Interviewer: The starting design is an antibody Fv against a bacterial winged helix-turn-helix domain-containing protein.

The target sequence is MISDIGFAAGAIWKKLKEEGEMVITRLKRKTGLPINMFYMGLGWLAREDKLNFRRERRTIYVSLKDEN

The starting Fv is VH: EVQLVESGPALVKPTQTLTLTCSFSGFSLSTDFVIISWIRQPPGKALEWLALIMSFTRSSYITYSSSLKTRLTISKDTSKSQVVLTMTNMDPVDTATYYCARIDFLEYSPYGVLDLWGRGTLVTVSS VL: QPVLTQPPSASGTPGQRVTISCSGSSSNIGSNYVSWYQQVPGTAPKLLIYGNDKRPSGVPDRFSGSKSATSASLAISGLQSEDEADYYCAARDSSSSAPVVFGGGTKLTVL

Backbone model:
Amino acid sequence: MISDIGFAAGAIWKKLKEEGEMVITRLKRKTGLPINMFYMGLGWLAREDKLNFRRERRTIYVSLKDEN
Amino acid sequence: EVQLVESGPALVKPTQTLTLTCSFSGFSLSTDFVIISWIRQPPGKALEWLALIMSFTRSSYITYSSSLKTRLTISKDTSKSQVVLTMTNMDPVDTATYYCARIDFLEYSPYGVLDLWGRGTLVTVSS
Amino acid sequence: QPVLTQPPSASGTPGQRVTISCSGSSSNIGSNYVSWYQQVPGTAPKLLIYGNDKRPSGVPDRFSGSKSATSASLAISGLQSEDEADYYCAARDSSSSAPVVFGGGTKLTVL
């Protein structure tokens, strides 16, 4: 379970690295992760301080933080 | 120019501790989410997974082969772009080629695949 | 013993189609994607197939993979002398902490 969340975080990170900011539901679809594993992987990346979230109306966009 | 290269002794004596280093270029432990795995292959035999490290910028997640976990330690050195494997109490049955490999994520591979392998280093355990 | 079972050897003549089987269980092949690795003698393994049936860039389309239930198959059409190698199937096993479990390997000889 815990290692699976780490792999999910890696898959999410890789997709954002390759394609840049995208709508959160599109990101989930592009990773092919089950919804629960997707959000746990996002939580992992958020804890690592790797994510920006941007809300426009009812749409949430996710991106990797720029390197300091 | 993404590369992995294993280094370490070609010969160790029984009971000694083996230290292997995986040096890499073309990606960074300081900016990238990197997963490095160690795999070994005894002469003429199948591949056996040993350990992995998932390297995050602030932390690491490490897991070991359950049968070998009391003998294995994996760590990273971000500034040197290296991952290090230590295996204690070596025995002649541990004679193998040792590989480091990167797990990367391709389309429809949510748990990753071993996309990039080093050339391997043969370690012989003999008195 | 390897978790995934492969025949220890296979053979064919140039131009033929050869298949290599990989038998597993519900905890590995049955519920996880299969990958295949090619190891030319004296070299490191190379990723050949991932996601059951997908080829990374640079792998010829004469290599194909498939999966049914708890078994997987690698097919090589138009067999060439450079295809002589060891072939390993691999998959995650949900009951294991390992990222992948490997088959025992199949030595392919091109006659």
């Amino acid at each position: 379970m815990i290692s699976d969340i780490g792999f999910a975080a890696g898959a999410i990170w890789k997709k954002l690295k390759e394609e840049g900011e995208m709508v959160i539901t599109r990101l989930k679809r592009k990773t092919g992760l089950p919804i629960n594993m997707f959000y746990m992987g996002l939580g992992w990346l958020a804890r690592e301080d790797k994510l920006n979230f941007r809300r426009e109306r009812r749409t949430i966009y996710v991106s990797l933080k720029d390197e300091n | 120019e993404v590369q992995l290269v294993e280094s370490g002794p070609a010969l160790v004596k029984p009971t000694q501790t083996l230290t292997l280093t995986c040096s890499f270029s073309g990606f960074s432990l300081s900016t990238d989410f990197v997963i490095i795995s160690w795999i070994r292959q005894p002469p003429g035999k199948a591949l056996e997974w040993l350990a992995l490290i998932m390297s995050f910028t602030r932390s690491s997640y490490i897991t070991y082969s359950s049968s070998l976990k009391t003998r294995l330690t994996i760590s990273k050195d971000t500034s040197k772009s290296q991952v290090v494997l230590t295996m204690t109490n070596m025995d002649p049955v541990d004679t193998a080629t040792y590989y480091c490999a990167r797990i990367d994520f391709l389309e429809y591979s949510p748990y990753g695949v071993l996309d990039l392998w080093g050339r391997g280093t043969l370690v012989t355990v003999s008195s | 013993q390897p978790v995934l079972t492969q025949p220890p050897s296979a053979s064919g003549t140039p131009g033929q189609r050869v298949t290599i089987s990989c038998s597993g269980s519900s905890s590995n092949i049955g519920s996880n994607y299969v990958s295949w690795y090619q190891q030319v003698p004296g070299t490191a393994p190379k990723l050949l197939i991932y996601g059951n049936d997908k080829r990374p860039s640079g792998v010829p389309d004469r290599f194909s993979g498939s999966k049914s239930a708890t078994s997987a198959s690698l097919a090589i059409s138009g067999l060439q002398s450079e295809d002589e190698a060891d072939y390993y199937c691999a998959a995650r096993d949900s009951s294991s902490s390992a990222p992948v479990v490997f088959g025992g390997g199949t030595k392919l000889t091109v006659l």

How does it sit?

Designer: Mainly against the target's helices. Numbering runs sequentially along each chain, with HC marking the binder's heavy chain and LC its light chain. HC Ile35, Met54, Phe105 and LC Pro99 gather around target Phe7, while CDR-H2 reaches target Trp44 and Glu48. Salt bridges include HC Asp104 to target Lys14. Every structure and outcome here is a computational prediction, not a measurement.

Interviewer: The first candidate combines HC Ser30Tyr, HC Ile35Trp and LC Arg92Asp. The serine has no steady contact, the isoleucine touches target Phe7, and the arginine pairs with target Asp4. Would ordering it give me a better binder?

Designer: No, a far worse one is predicted. The tyrosine finds no steady partner, the tryptophan meets target Gly10 instead of Phe7, and the aspartate faces Asp4. Turning a salt bridge into repulsion plausibly hurts, but no substitution is tested alone.

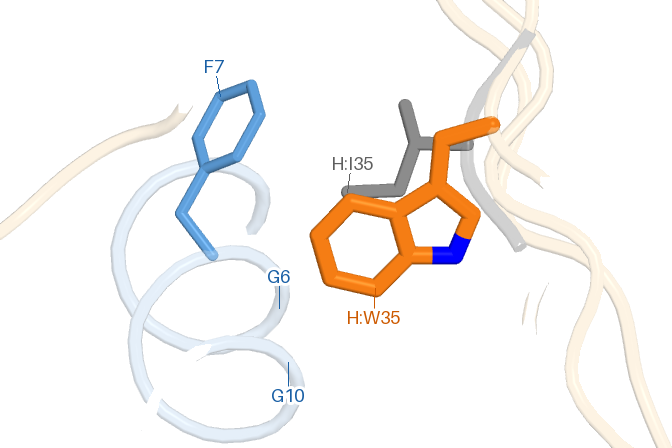
HC Ile35Trp near target Gly6, Phe7 and Gly10, with the old side chain gray, the new one orange and the target's residues blue. In every panel, a dashed line is a polar contact in that particular model; some don't hold up in repeat predictions, and the text doesn't count them.

Interviewer: HC Phe56, in CDR-H2, rests against target Trp44 and Glu48. Would HC Phe56Asn disrupt binding?

Designer: No, predicted binding looks undisturbed. Asparagine keeps only Glu48, while HC Thr57 gains a hydrogen bond to target Lys50. The ring seems dispensable here.

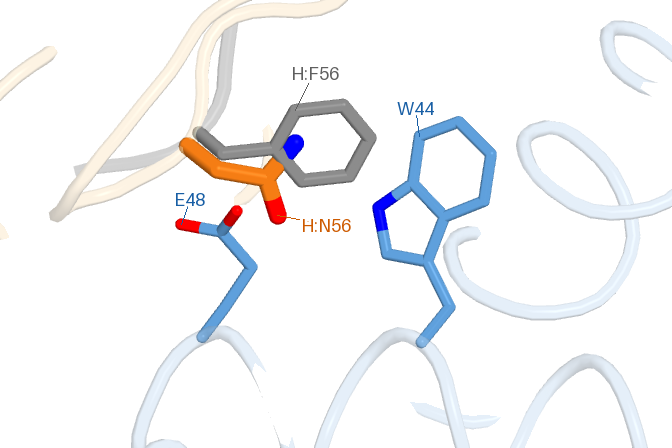
HC Phe56Asn with target Trp44 and Glu48.

Interviewer: Take HC Met54Ser, Arg58Gly and Pro110Ser together. The methionine covers target Ser3, Gly6 and Phe7, the arginine contacts target Glu48, and the proline grazes target Ala11 and Leu33, among others. Would they compromise the hold?

Designer: Yes, severely, by prediction. The complex cannot be placed reliably, so there are no new contacts to read. Losing methionine's hydrophobic cover is one possible cause among the three changes.

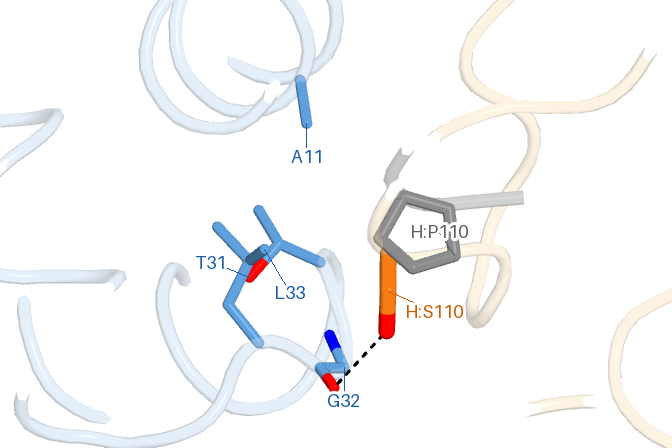
HC Pro110Ser with target Ala11, Thr31, Gly32 and Leu33.

Interviewer: Back to the ring beside target Trp44 and Glu48. True or false: HC Phe56Leu would boost affinity.

Designer: False; computed affinity stays about level. Leucine touches target Glu48 and Lys50, again suggesting that this design needs no aromatic there.

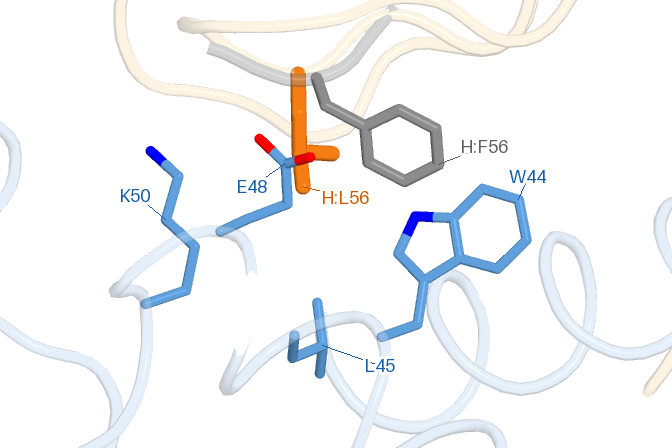
HC Phe56Leu with target Trp44, Leu45, Glu48 and Lys50.

Interviewer: HC Arg58 touches target Glu48 and hydrogen-bonds to it through the backbone, but also lies near target Arg47. Should HC Arg58His bind worse than the best design so far?

Designer: No, it is predicted to bind better, and it is carried forward. The mostly neutral histidine only brushes Glu48. Relief of repulsion from Arg47 may help, though that close approach also disappears with HC Phe56Leu, for no gain.

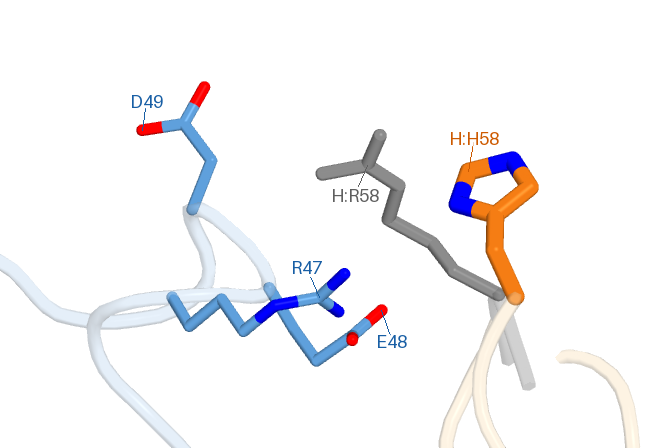
HC Arg58His with target Arg47, Glu48 and Asp49.

Interviewer: Now HC Phe56 touches target Trp13, Leu45, Glu48 and Lys50, HC Thr57 hydrogen-bonds to Glu48, and LC Pro99 meets target Phe7. Would HC Phe56Asn, HC Thr57Gly and LC Pro99Tyr make a better binder?

Designer: No, the prediction is an equivalent one. Asparagine keeps Glu48, glycine skims Lys50, and tyrosine still meets Phe7. Gains and losses could be cancelling.

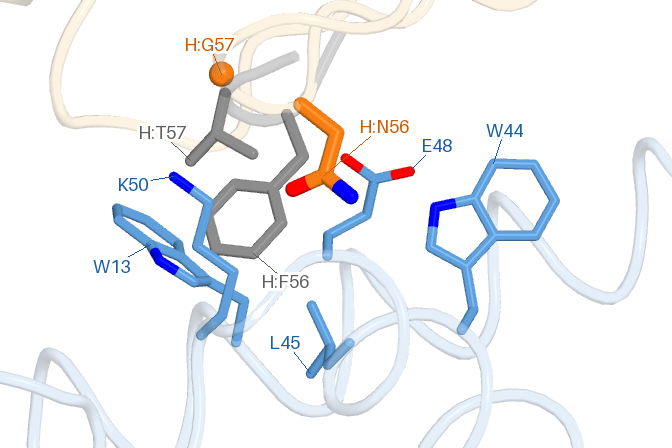
HC Phe56Asn and Thr57Gly with target Trp13, Trp44, Leu45, Glu48 and Lys50.

Interviewer: In CDR-H3, HC Tyr111 lies against target Asp4 and Phe7. Would HC Tyr111Phe disrupt binding?

Designer: No, modelled binding is about the same. Phenylalanine keeps both contacts, so the hydroxyl apparently adds little.

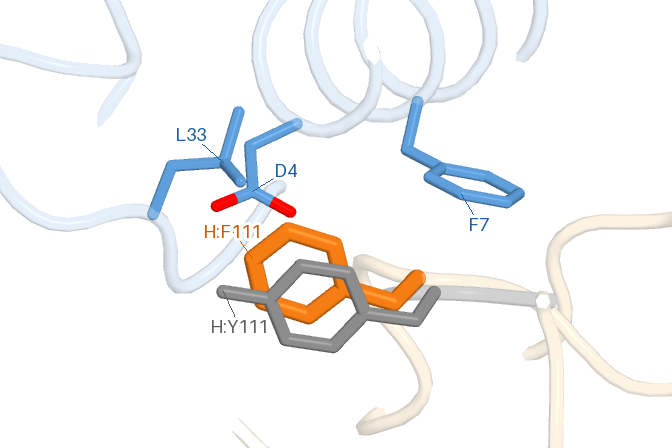
HC Tyr111Phe with target Asp4, Phe7 and Leu33.

Interviewer: HC Phe33, in CDR-H1, sits among target Ala9, Gly10, Trp13, Trp44 and Leu45. Would HC Phe33Arg compromise the hold?

Designer: Yes, a large loss is expected, and no dependable bound arrangement emerges. This largely nonpolar pocket probably offers little to offset the cost of burying a charge.

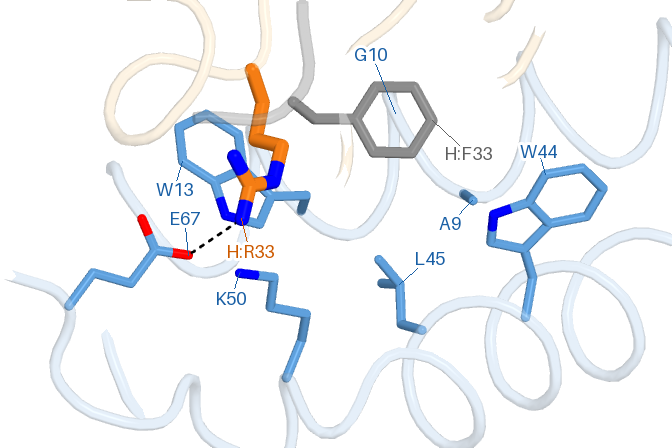
HC Phe33Arg with target Ala9, Gly10, Trp13, Trp44 and Leu45.

Interviewer: Same ring, same pocket. True or false: HC Phe33Leu would boost affinity.

Designer: False; predicted affinity goes down. Leucine keeps target Gly10 and Trp13 but loses Ala9, Trp44 and Leu45. Being hydrophobic seems insufficient without the ring's reach and flat face.

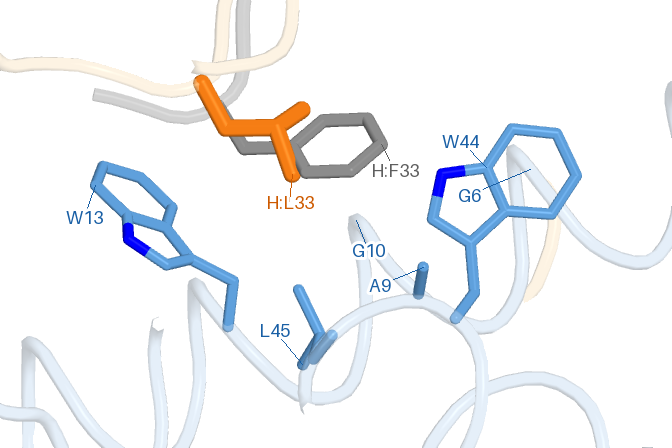
HC Phe33Leu with target Ala9, Gly10, Trp13, Trp44 and Leu45.

Interviewer: With HC Phe56 still against target Trp13, Leu45, Glu48 and Lys50, should HC Phe56His bind worse?

Designer: Yes, worse in the prediction. Histidine hydrogen-bonds to Glu48 and keeps Lys50, but loses Trp13 and Leu45, and HC Thr57 gives up its bond to Glu48. The asparagine combination sheds similar contacts without a penalty, so they don't fully explain this.

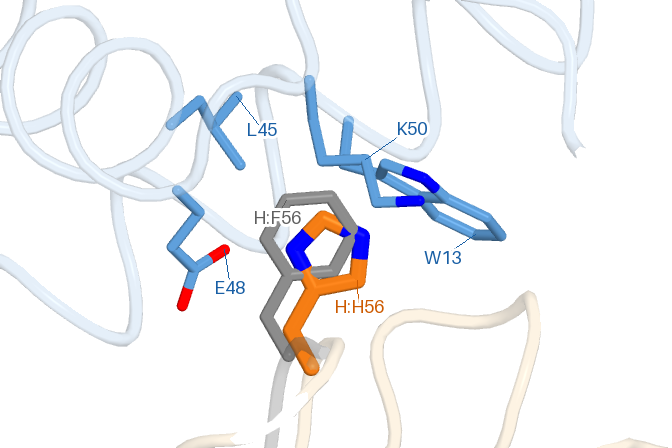
HC Phe56His with target Trp13, Leu45, Glu48 and Lys50.

Interviewer: Consider HC Thr31Leu, Phe56Asn and Tyr111His. The threonine touches target Glu67, the phenylalanine that same patch, and the tyrosine target Asp4 and Phe7. Would I get a better binder?

Designer: No, a comparable one is expected. Leucine's backbone hydrogen-bonds to target Lys50, asparagine keeps Glu48, and histidine keeps Phe7. New backbone bonds nearby may offset the lost packing.

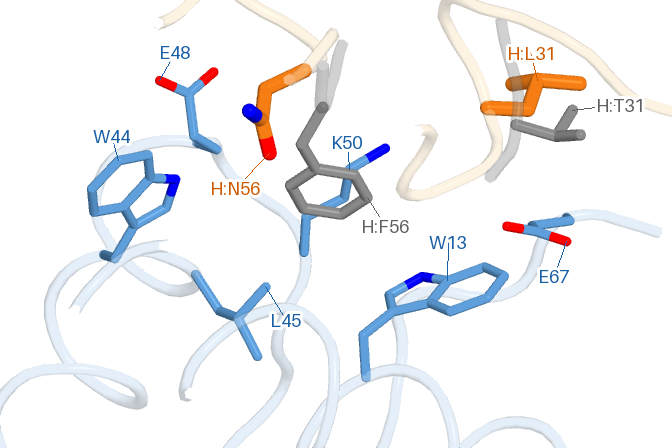
HC Phe56Asn and Thr31Leu with target Trp13, Trp44, Glu48, Lys50 and Glu67.

Interviewer: Would HC Tyr111Asn, replacing the ring beside target Asp4 and Phe7, disrupt binding?

Designer: No, it looks undisturbed in the model. Asparagine hardly reaches Phe7, which suggests this position carries little of the interface.

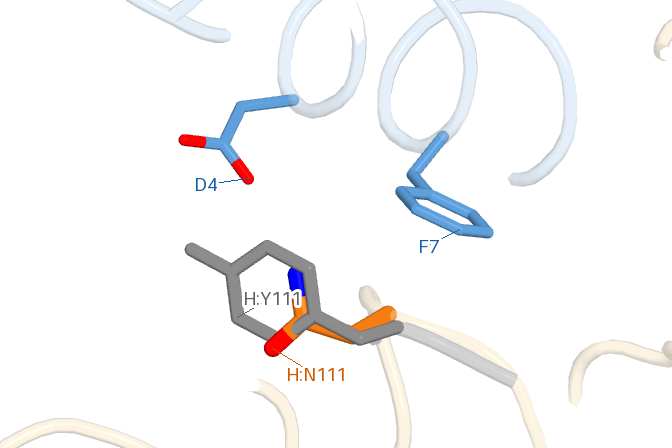
HC Tyr111Asn with target Asp4 and Phe7.

Interviewer: HC Phe33Gly removes the side chain that spans target Ala9 and Gly10 across to Trp13, Trp44 and Leu45. Would that compromise the hold?

Designer: Yes, the predicted hold is far weaker. Only a faint contact with Trp13 remains, and HC Met54 loses target Ser3 and Trp44. An empty pocket and a looser loop are likely reasons.

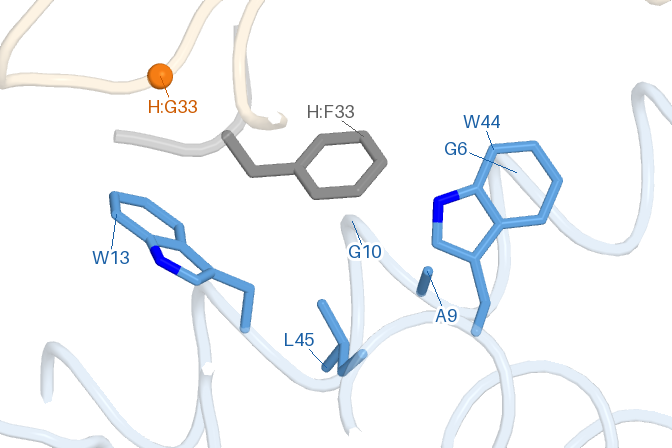
HC Phe33Gly with target Ala9, Gly10, Trp13, Trp44 and Leu45.

Interviewer: HC Phe33 fills that pocket, HC Thr57 contacts target Glu48 and Lys50, and HC Phe105 lies along target Phe7, Gly10, Ala11 and Lys14. True or false: HC Phe33Leu, Thr57Ala and Phe105Ile together would boost affinity.

Designer: False; computed affinity falls sharply. Leucine again keeps only Gly10 and Trp13, alanine loses the hydrogen bond to Glu48, and isoleucine retains Phe7, Gly10 and Ala11, with a backbone bond to Lys14. HC Phe33Leu hurts alone, but the extra loss can't be divided between its companions.

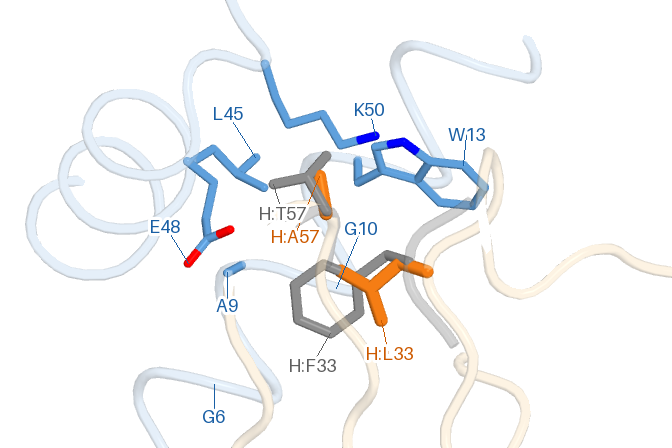
HC Phe33Leu and Thr57Ala with target Gly10, Trp13, Leu45, Glu48 and Lys50.

Interviewer: How about HC Thr31Leu, Phe56Asn and Tyr61Ile? The threonine touches target Glu67, the phenylalanine target Trp13, Leu45, Glu48 and Lys50, and the tyrosine target Ile2 and Ser3. Should this candidate bind worse?

Designer: No, it is expected to bind better, and all three are carried forward. Leucine keeps Glu67, asparagine meets target Trp44 and Glu48, and isoleucine spans Ile2 and Trp44. A compact hydrophobic side chain may suit that nonpolar pair. The first two substitutions gave no gain alongside HC Tyr111His, which hints at the isoleucine without isolating it.

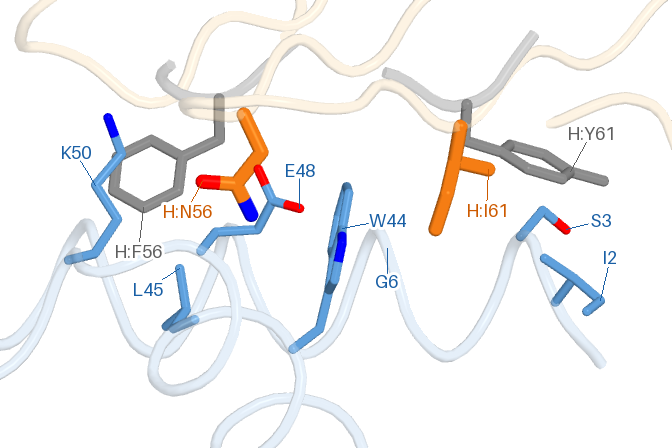
HC Phe56Asn and Tyr61Ile with target Ile2, Ser3, Trp44, Leu45 and Glu48.

Interviewer: In this design HC Tyr111 touches just target Phe7. Would ordering HC Tyr111His give me a better binder?

Designer: No, an equivalent one by prediction. Histidine keeps that contact, consistent with a tolerant position.

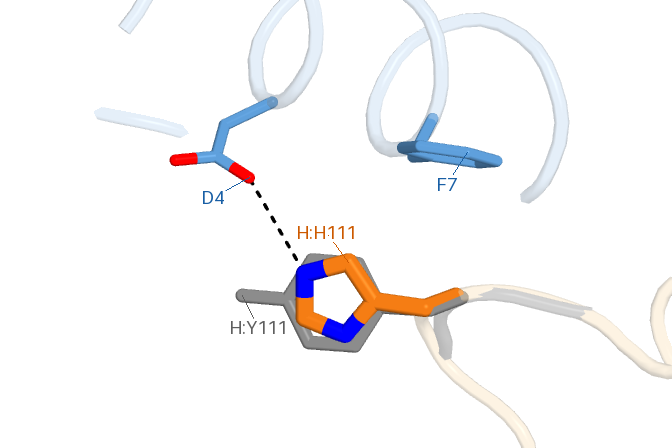
HC Tyr111His with target Asp4 and Phe7.

Interviewer: HC Thr57 now hydrogen-bonds to target Glu48 and Lys50. Would HC Thr57Gly disrupt binding?

Designer: No, it enhances predicted binding and is kept. Glycine makes only glancing contact with either, but HC Asn56 gains a hydrogen bond to the backbone of target Trp44. Extra flexibility may let the loop settle. The earlier combination containing this glycine was neutral, so the benefit may depend on its surroundings.

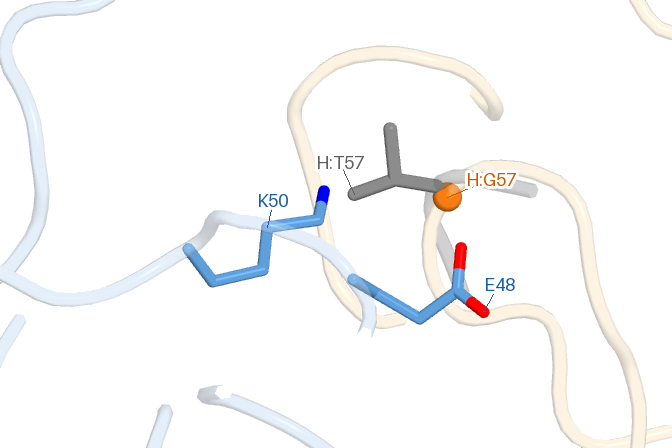
HC Thr57Gly with target Glu48 and Lys50.

Interviewer: Which design is best overall?

Designer: That one, carrying HC Thr31Leu, Phe56Asn, Thr57Gly, Arg58His and Tyr61Ile with an unchanged LC. It is predicted to bind far better than the start, with a confidently modelled interface.

Its sequence is VH: EVQLVESGPALVKPTQTLTLTCSFSGFSLSLDFVIISWIRQPPGKALEWLALIMSNGHSSIITYSSSLKTRLTISKDTSKSQVVLTMTNMDPVDTATYYCARIDFLEYSPYGVLDLWGRGTLVTVSS VL: QPVLTQPPSASGTPGQRVTISCSGSSSNIGSNYVSWYQQVPGTAPKLLIYGNDKRPSGVPDRFSGSKSATSASLAISGLQSEDEADYYCAARDSSSSAPVVFGGGTKLTVL

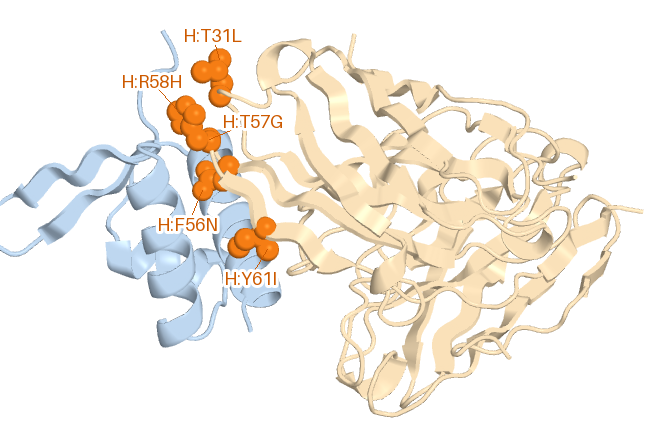
The whole final complex, with the target pale blue, the binder pale orange and side chains that differ from the start as orange spheres.

Interviewer: So what does this target want from a binder?

Designer: Most clearly, the predictions favor phenylalanine at HC position 33, filling the pocket formed by target Ala9, Gly10, Trp13, Trp44 and Leu45. Smaller or charged replacements fare worse.

They also favor keeping HC Ile35, Met54 and Phe105 as hydrophobic cover for target Phe7, and LC Arg92 opposite target Asp4, although those were changed only in combinations. The salt bridge from HC Asp104 to target Lys14 persists but is untested.

The room for improvement appears mainly in CDR-H2: histidine rather than arginine at HC 58 and, in this setting, asparagine at 56, glycine at 57 and isoleucine at 61, arranged around target Trp44 and Glu48. HC 111 tolerates aromatic or polar side chains. The predictions caution against histidine at HC 56, like charges facing each other and, above all, emptying the pocket beside target Trp13.